Side-chain replacements in a minibinder against a DUF4864 protein

The surface that this binder covered on its target, a DUF4864 domain-containing protein from Hyphomicrobiales, had two adjoining parts. One was built from strands and the other from helices and loops, and both mixed hydrophobic side chains with polar and charged ones.

The target sequence was: MWEVNMDNAASRRMFLMAAACLLATPLSAQETPDMTGAQSAIKGQLEAFLADDAKGAYAYAAPNIKRLFPTVERFMSMVEQGYQPVRRPSSYSFGQSIPMAGDTVLQEVLLVDGDGKGWKAIYRMQRQPDGTWKIAGVSLKAADLPTA

The starting design, a helical minibinder of 76 residues, was: SEEEANELYLEMLMSNLFKFMRSFGKDAEQRGREAYEEYKKSKDLAALKAAITKEFKKAGKGNSPLAKFFYEQLSQ

Co-folded model of the target and the binder:
Amino acid sequence: MWEVNMDNAASRRMFLMAAACLLATPLSAQETPDMTGAQSAIKGQLEAFLADDAKGAYAYAAPNIKRLFPTVERFMSMVEQGYQPVRRPSSYSFGQSIPMAGDTVLQEVLLVDGDGKGWKAIYRMQRQPDGTWKIAGVSLKAADLPTA
Amino acid sequence: SEEEANELYLEMLMSNLFKFMRSFGKDAEQRGREAYEEYKKSKDLAALKAAITKEFKKAGKGNSPLAKFFYEQLSQ
């Protein structure tokens, strides 16, 4: 399938896919699972980071992350070491949401960092037994962000 | 598909991991990249994790917060 080609064709494919989705903006008859809680958790953590509220940002970490980083200071060290676009985004927007097994959602987030560079993140979101959403992982890659 | 989404997550995770491994030296980054190419053929995630862990140990970086995060994410 030539659509896996990441050269010039990748740019055209990304444009076509995104444009088709955007042009179909009317609410479809197909409802996705409610992702508002997962997106709100991501928004809450990003806002806590920008407010320098490390305890607030840590509160959104899922149990696997809290077991790995049992103090706010250790968690923040990881974020500062490798996740600056998340630590201090200048802007962000939500992309695709993909429901997964095990009360998990993968949420795409498009970020612009403080230097104006674009990034694509995928947040692994985990719904907790109490119905709240926590962040169980983030993957991050520099990206040419589409112009909306 | 769920499988494609997980592979995209892993691909992006590995991209960031290779940047981190660059700080161990070019040889470590290259061995990490080779291990991921092997994973793409074999789909043996345990072998990938073992190879990355070996590089973390060699570099003395296995206890850094970011290294612990990458290792934990590969266990998913």

Helix 1 of the binder lay along the strands, around target M100, I122 and S139, while helix 4 rested near target I65, M78 and Y83. Every structure and outcome described here came from a prediction model, and none was measured in a laboratory. Each candidate was made from the template, meaning the best design so far, and was compared with it.

The first candidate, L66Y, probably left the binder holding the target far less tightly. The leucine had nestled among target M78, Q81, G82 and Y83, with its backbone hydrogen-bonded to Q81. Tyrosine reached only M78, and binder Y9 lost its contacts with target G137 and V138. The larger ring may have fitted poorly enough to disturb both helices.

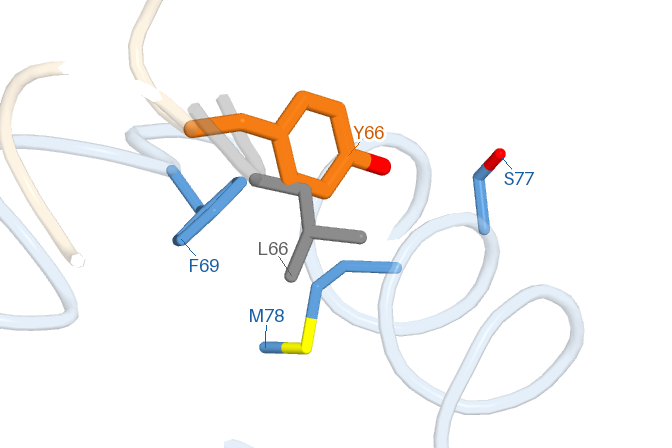
L66Y near target F69, S77 and M78, with the old binder laid onto the new pose, the old side chain gray, the new one orange and target residues blue. The close-ups each come from a single predicted structure, whose polar contacts are dashed; the text follows the consensus of the predictions, so the two can differ.

The pair M12V+K68E was predicted to outperform the template, and both replacements were carried forward. Valine gave up methionine's contacts with target K120 and A121 but kept I122, S139, L140 and K141. At binder position 68, a lysine lying against target L68 gave way to a glutamate that formed a salt bridge with target R74. That charge pairing was a plausible source of the gain, although neither replacement was tested alone.

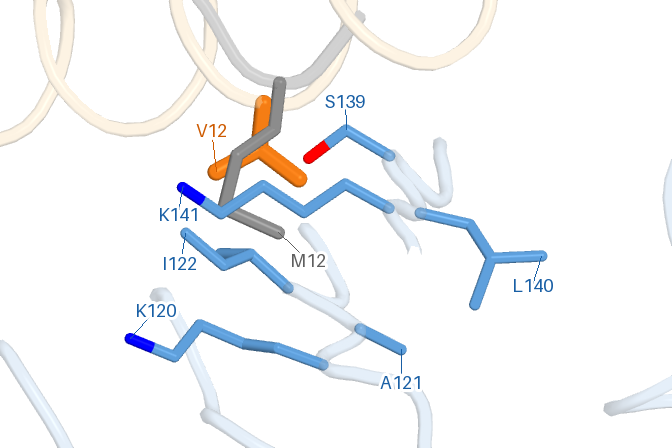
M12V beside target K120, A121, I122, S139, L140 and K141.

By the model's reckoning, the L13F candidate was a weaker binder than the template. Leucine and phenylalanine both rested on target S139, so the contacts did not explain the loss.

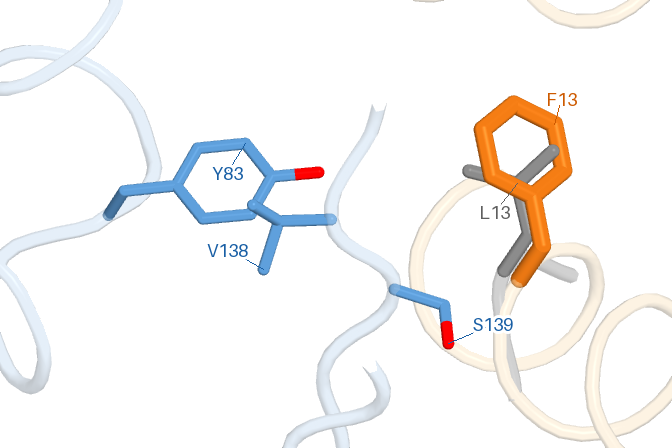
L13F beside target Y83, V138 and S139.

With Q73R, the computed interaction was severely undermined. Glutamine had made a hydrogen bond to the backbone of target A136, whereas the arginine candidate could not be placed reliably on the target. Arginine can also donate hydrogen bonds, but its length and charge may have been unsuitable so close to the target's main chain.

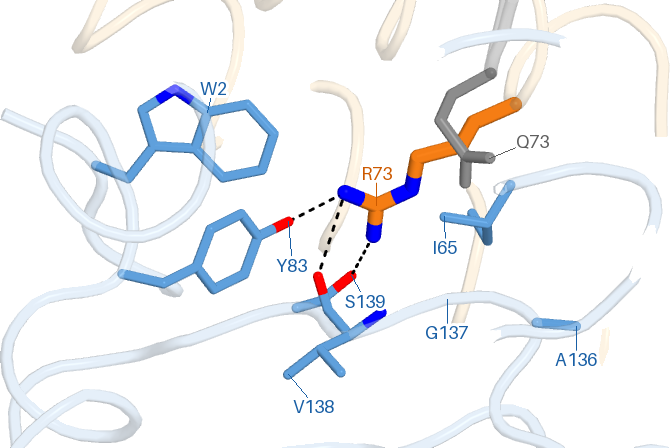
Q73R with target I65, Y83, A136, G137 and V138.

The replacements L13I+E68D rendered the binder less sticky toward the target in the prediction. Isoleucine still met target S139, but aspartate, one methylene shorter than glutamate, lost the salt bridge and only grazed target L68 and R74. New hydrogen bonds appeared elsewhere, while helix 1 lost some packing on the strands. The shorter reach of the acid was a likely cause, though isoleucine could have contributed.

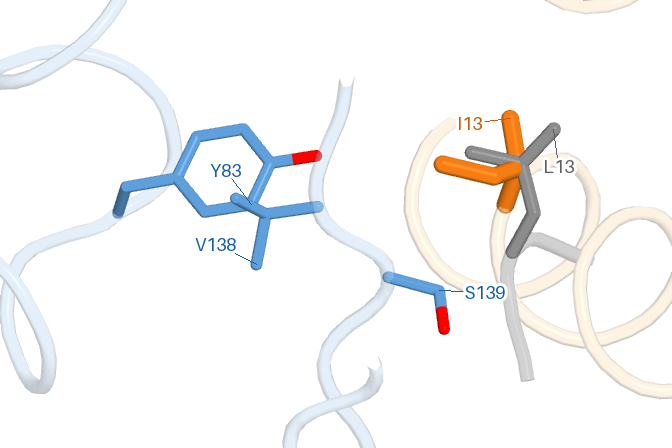
L13I near target Y83, V138 and S139.

In predicted binding, the P65W candidate was greatly impaired. Proline had sat at the start of helix 4 against target R74, S77 and M78, and with tryptophan the model found no dependable arrangement. A compact residue well suited to beginning a helix had been exchanged for the bulkiest one, for which there was perhaps no room.

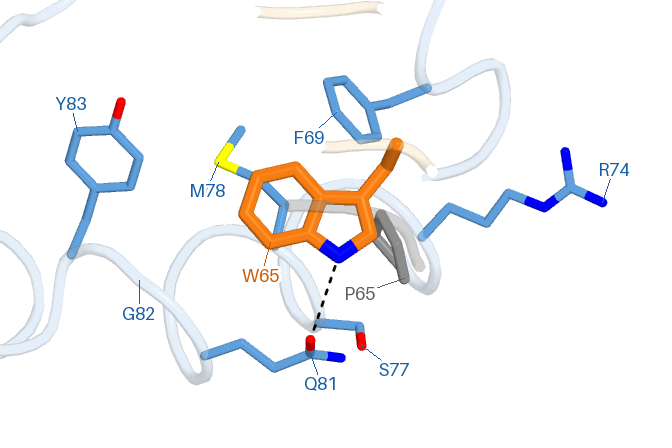
P65W with target F69, R74, S77, M78 and Q81.

The combination L13R+E68A probably left the binder attached far less tightly. The template's leucine had touched target S139 and its glutamate had paired with target R74, but the candidate's position was too uncertain to assign contacts. Alanine cannot form a salt bridge, and arginine brought charge to a hydrophobic position, so either or both could have been responsible.

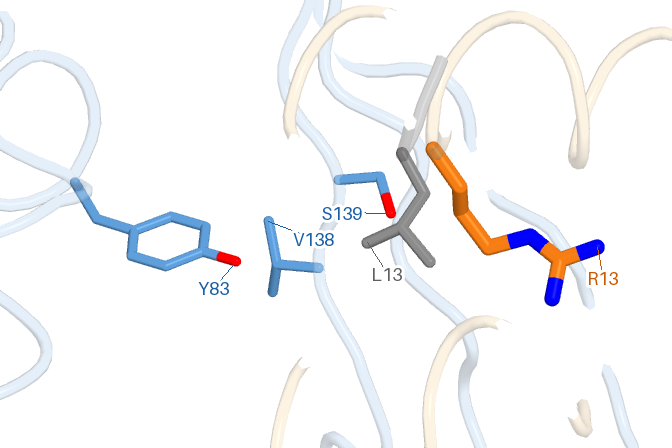
L13R alongside target Y83, V138 and S139.

The pair N16Y+S64K was computed to underperform the template by a wide margin. Tyrosine kept asparagine's contact with target L140 but traded a hydrogen bond to Y83 for one to the backbone of G82. In the binder's loop, serine had brushed target R74 and Q81, while lysine found no lasting partner. The binder also shifted, and its N63 lost a backbone hydrogen bond to target R74. Added bulk at either site may have forced the move.

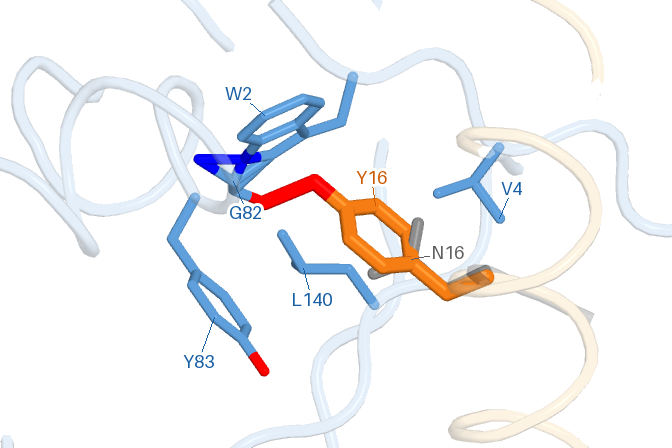
N16Y near target G82, Y83 and L140, with the old binder laid onto the new pose.

As the model judged it, L13D made a much weaker binder than the template. Leucine had leaned on target S139, but with aspartate no trustworthy complex emerged. Burying an acid is costly, which may explain the size of the loss. Together with the earlier replacements here, this suggested that both the shape and the nonpolar character of leucine mattered.

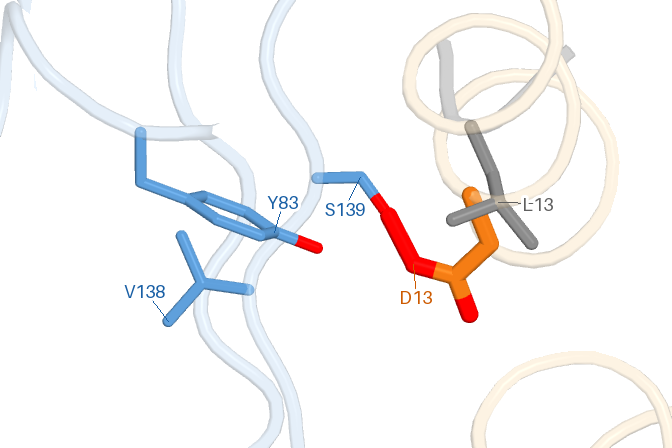
L13D next to target Y83, V138 and S139.

Due to Y9E+L66A, the modelled interaction was weakened. Tyrosine had spread across target L106, I122, R124 and G137 through S139, hydrogen-bonding to the backbone of V138. Glutamate kept L106 and I122 and formed a salt bridge with R124, but let go of the rest. Alanine at binder position 66 held target Q81 while losing G82 and Y83. The new charge pair apparently could not repay the packing lost at the two sites.

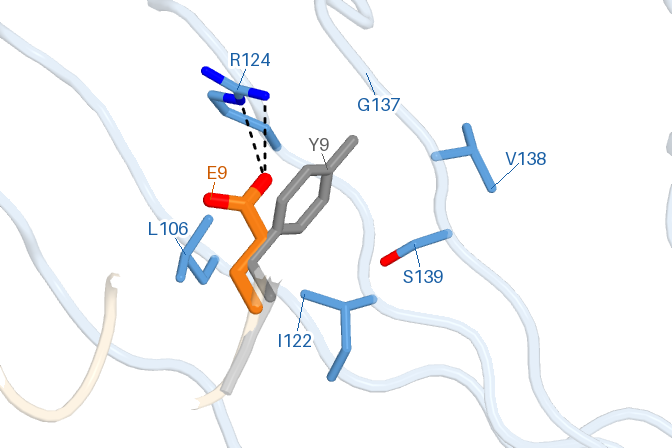
Y9E among target L106, I122, R124, G137, V138 and S139.

The replacements A5V+L8F were expected to make the binder adhere far less well. Valine touched target I98 and L106 where alanine had touched I98 and M100, and phenylalanine added target K120 to leucine's contact with I122. The binder moved, separating its E2 from target A101 and its Y9 from target L106. Enlarging neighboring side chains on one face may have kept helix 1 from settling on the strands.

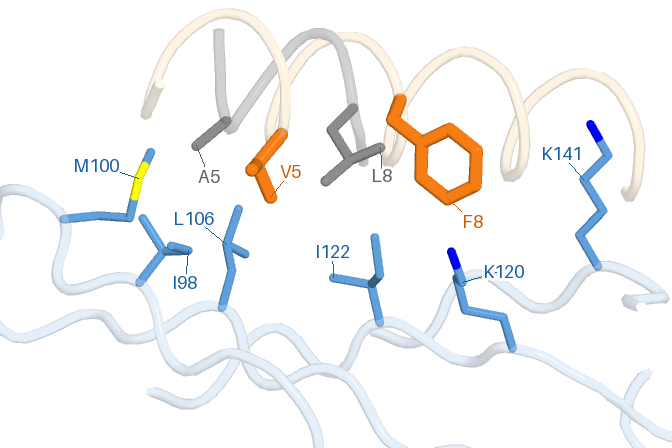
A5V+L8F with target I98, M100, L106, K120, I122 and K141.

In computed binding, the E2D candidate was improved, and it became the template. Aspartate kept glutamate's contact with target M100 and its hydrogen bond to the backbone of A101, though it no longer packed against A101. Binder F69 gained target G137, and binder A5 lost target I98. A shorter side chain may have made the same hydrogen bond at a smaller cost in flexibility.

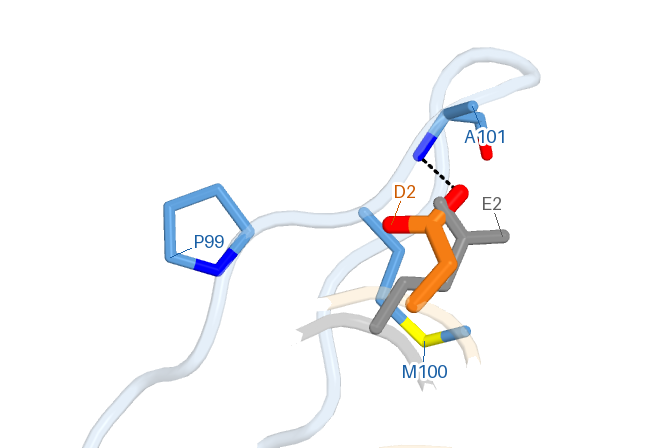
E2D beside target P99, M100 and A101.

The combination N16Q+F69M probably left the binder gripping the target more tightly, and both replacements entered the template. The longer glutamine preserved the hydrogen bond to target Y83, packed against that residue and added a hydrogen bond to the backbone of L140. Methionine retained the old ring's contacts with target I65, F69, M78 and G137 but not Y83. Binder Q73 now bonded to target Y83 and the backbone of V138 instead of A136. The richer polar network may have supplied the gain, which could not be assigned to either replacement alone.

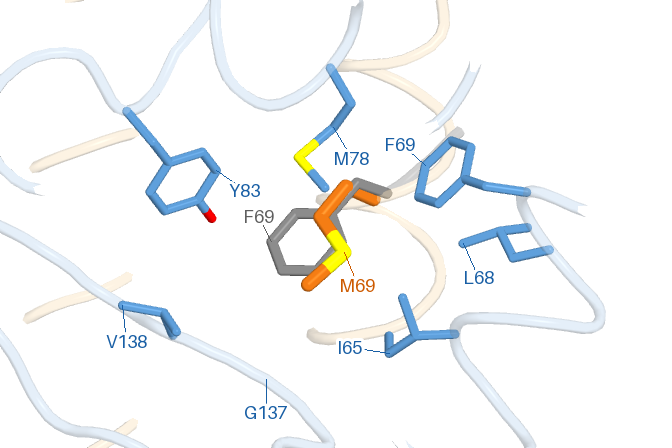
Binder F69M among target I65, L68, F69, M78, Y83 and G137.

The pair Y9F+N63G roughly matched the template in the prediction and was not kept. Phenylalanine preserved tyrosine's packing on the strands but, lacking the hydroxyl, lost the hydrogen bond to target V138. Glycine gave up the loop's backbone hydrogen bond to target R74. Unless opposing effects cancelled, neither bond seemed to contribute much.

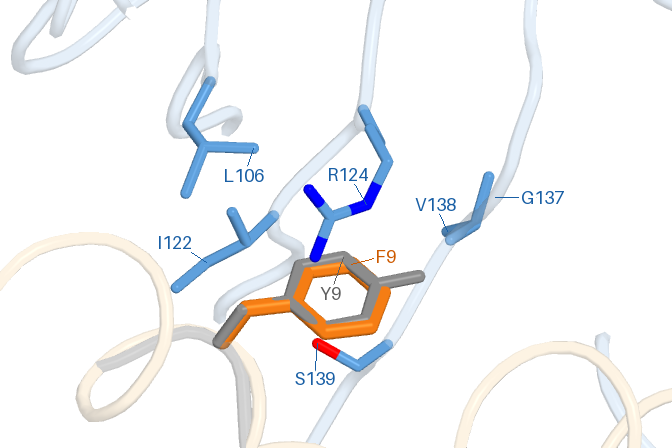
Y9F with target L106, I122, R124, G137, V138 and S139.

By the model's estimate, S64G+E72N gave a far weaker binder than the template. Glycine lost only serine's faint contacts with target R74 and Q81, and asparagine, like glutamate, hydrogen-bonded to target N64 and lay against L68. These local changes hardly explained so large a loss. Helix 1 contacts also rearranged, with binder V12 leaving target I122, so a looser loop or the altered length and charge at position 72 may have affected the wider fit.

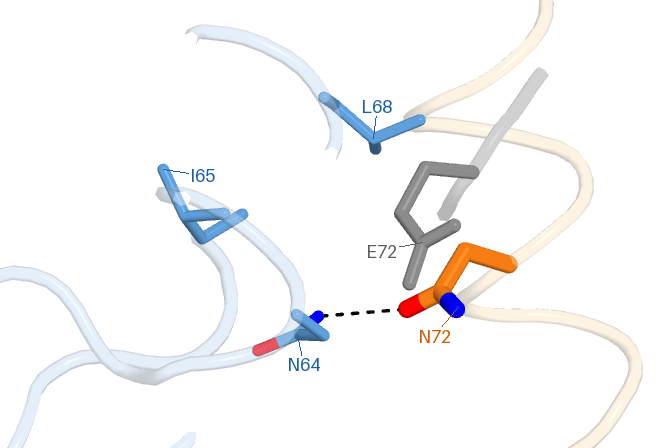
E72N near target N64, I65 and L68.

With V12D, the predicted interaction was badly undermined. Valine had fitted among target I122, S139, L140 and K141, whereas aspartate touched only K141. Binder D2 and Y9 also lost their hydrogen bonds to the backbones of target A101 and V138, respectively. Despite the nearby lysine, this site appeared to prefer a nonpolar side chain, as both methionine and valine had provided.

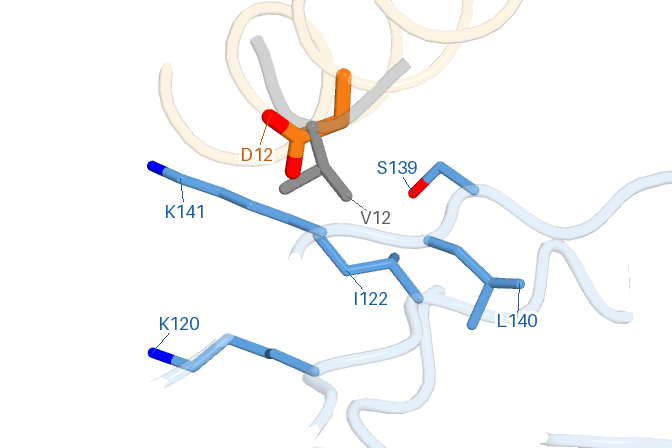
V12D beside target K120, I122, S139, L140 and K141.

The best design overall carried E2D+M12V+N16Q+K68E+F69M. It was predicted to bind far better than the starting design, and its interface was modelled with confidence.

Its sequence was: SDEEANELYLEVLMSQLFKFMRSFGKDAEQRGREAYEEYKKSKDLAALKAAITKEFKKAGKGNSPLAEMFYEQLSQ

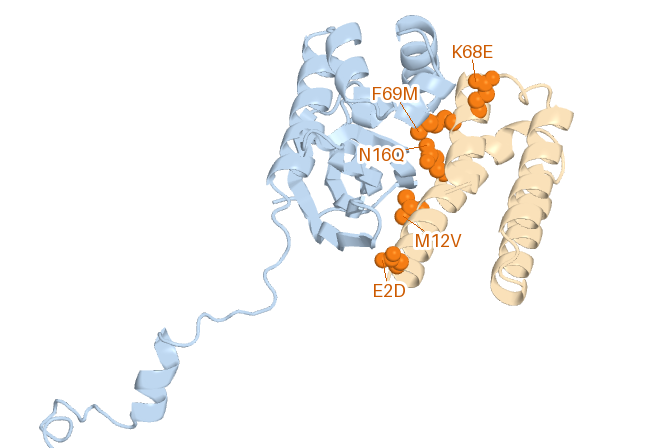
The whole final complex, with the target pale blue, the binder pale orange and the side chains that differ from the start as orange spheres.

Along the target's strands, the predictions favored a close-fitting nonpolar face on helix 1. This meant an aromatic ring at binder position 9, its hydroxyl apparently optional, a nonpolar residue such as valine at 12, and leucine at 13. Polar side chains flanked that face and reached the target's backbone, with aspartate at 2 bonding to A101 and glutamine at 16 to L140.

On the target's helices and loops, the predictions favored proline at binder position 65, leucine at 66 and methionine at 69, the last tested only together with glutamine at 16. Around them sat a glutamate at 68 long enough to reach target R74, the original glutamate at 72 beside target N64, and a neutral glutamine at 73 linking target Y83 and V138.

The predictions argued against aspartate at 12 or 13, phenylalanine at 13, large rings at 65 or 66, and arginine at 73. Enlarging positions 5 and 8 together was also unfavorable, as were both pairs that replaced binder S64. Overall, they favored side chains matched to their sites in length and polarity over those that simply added bulk.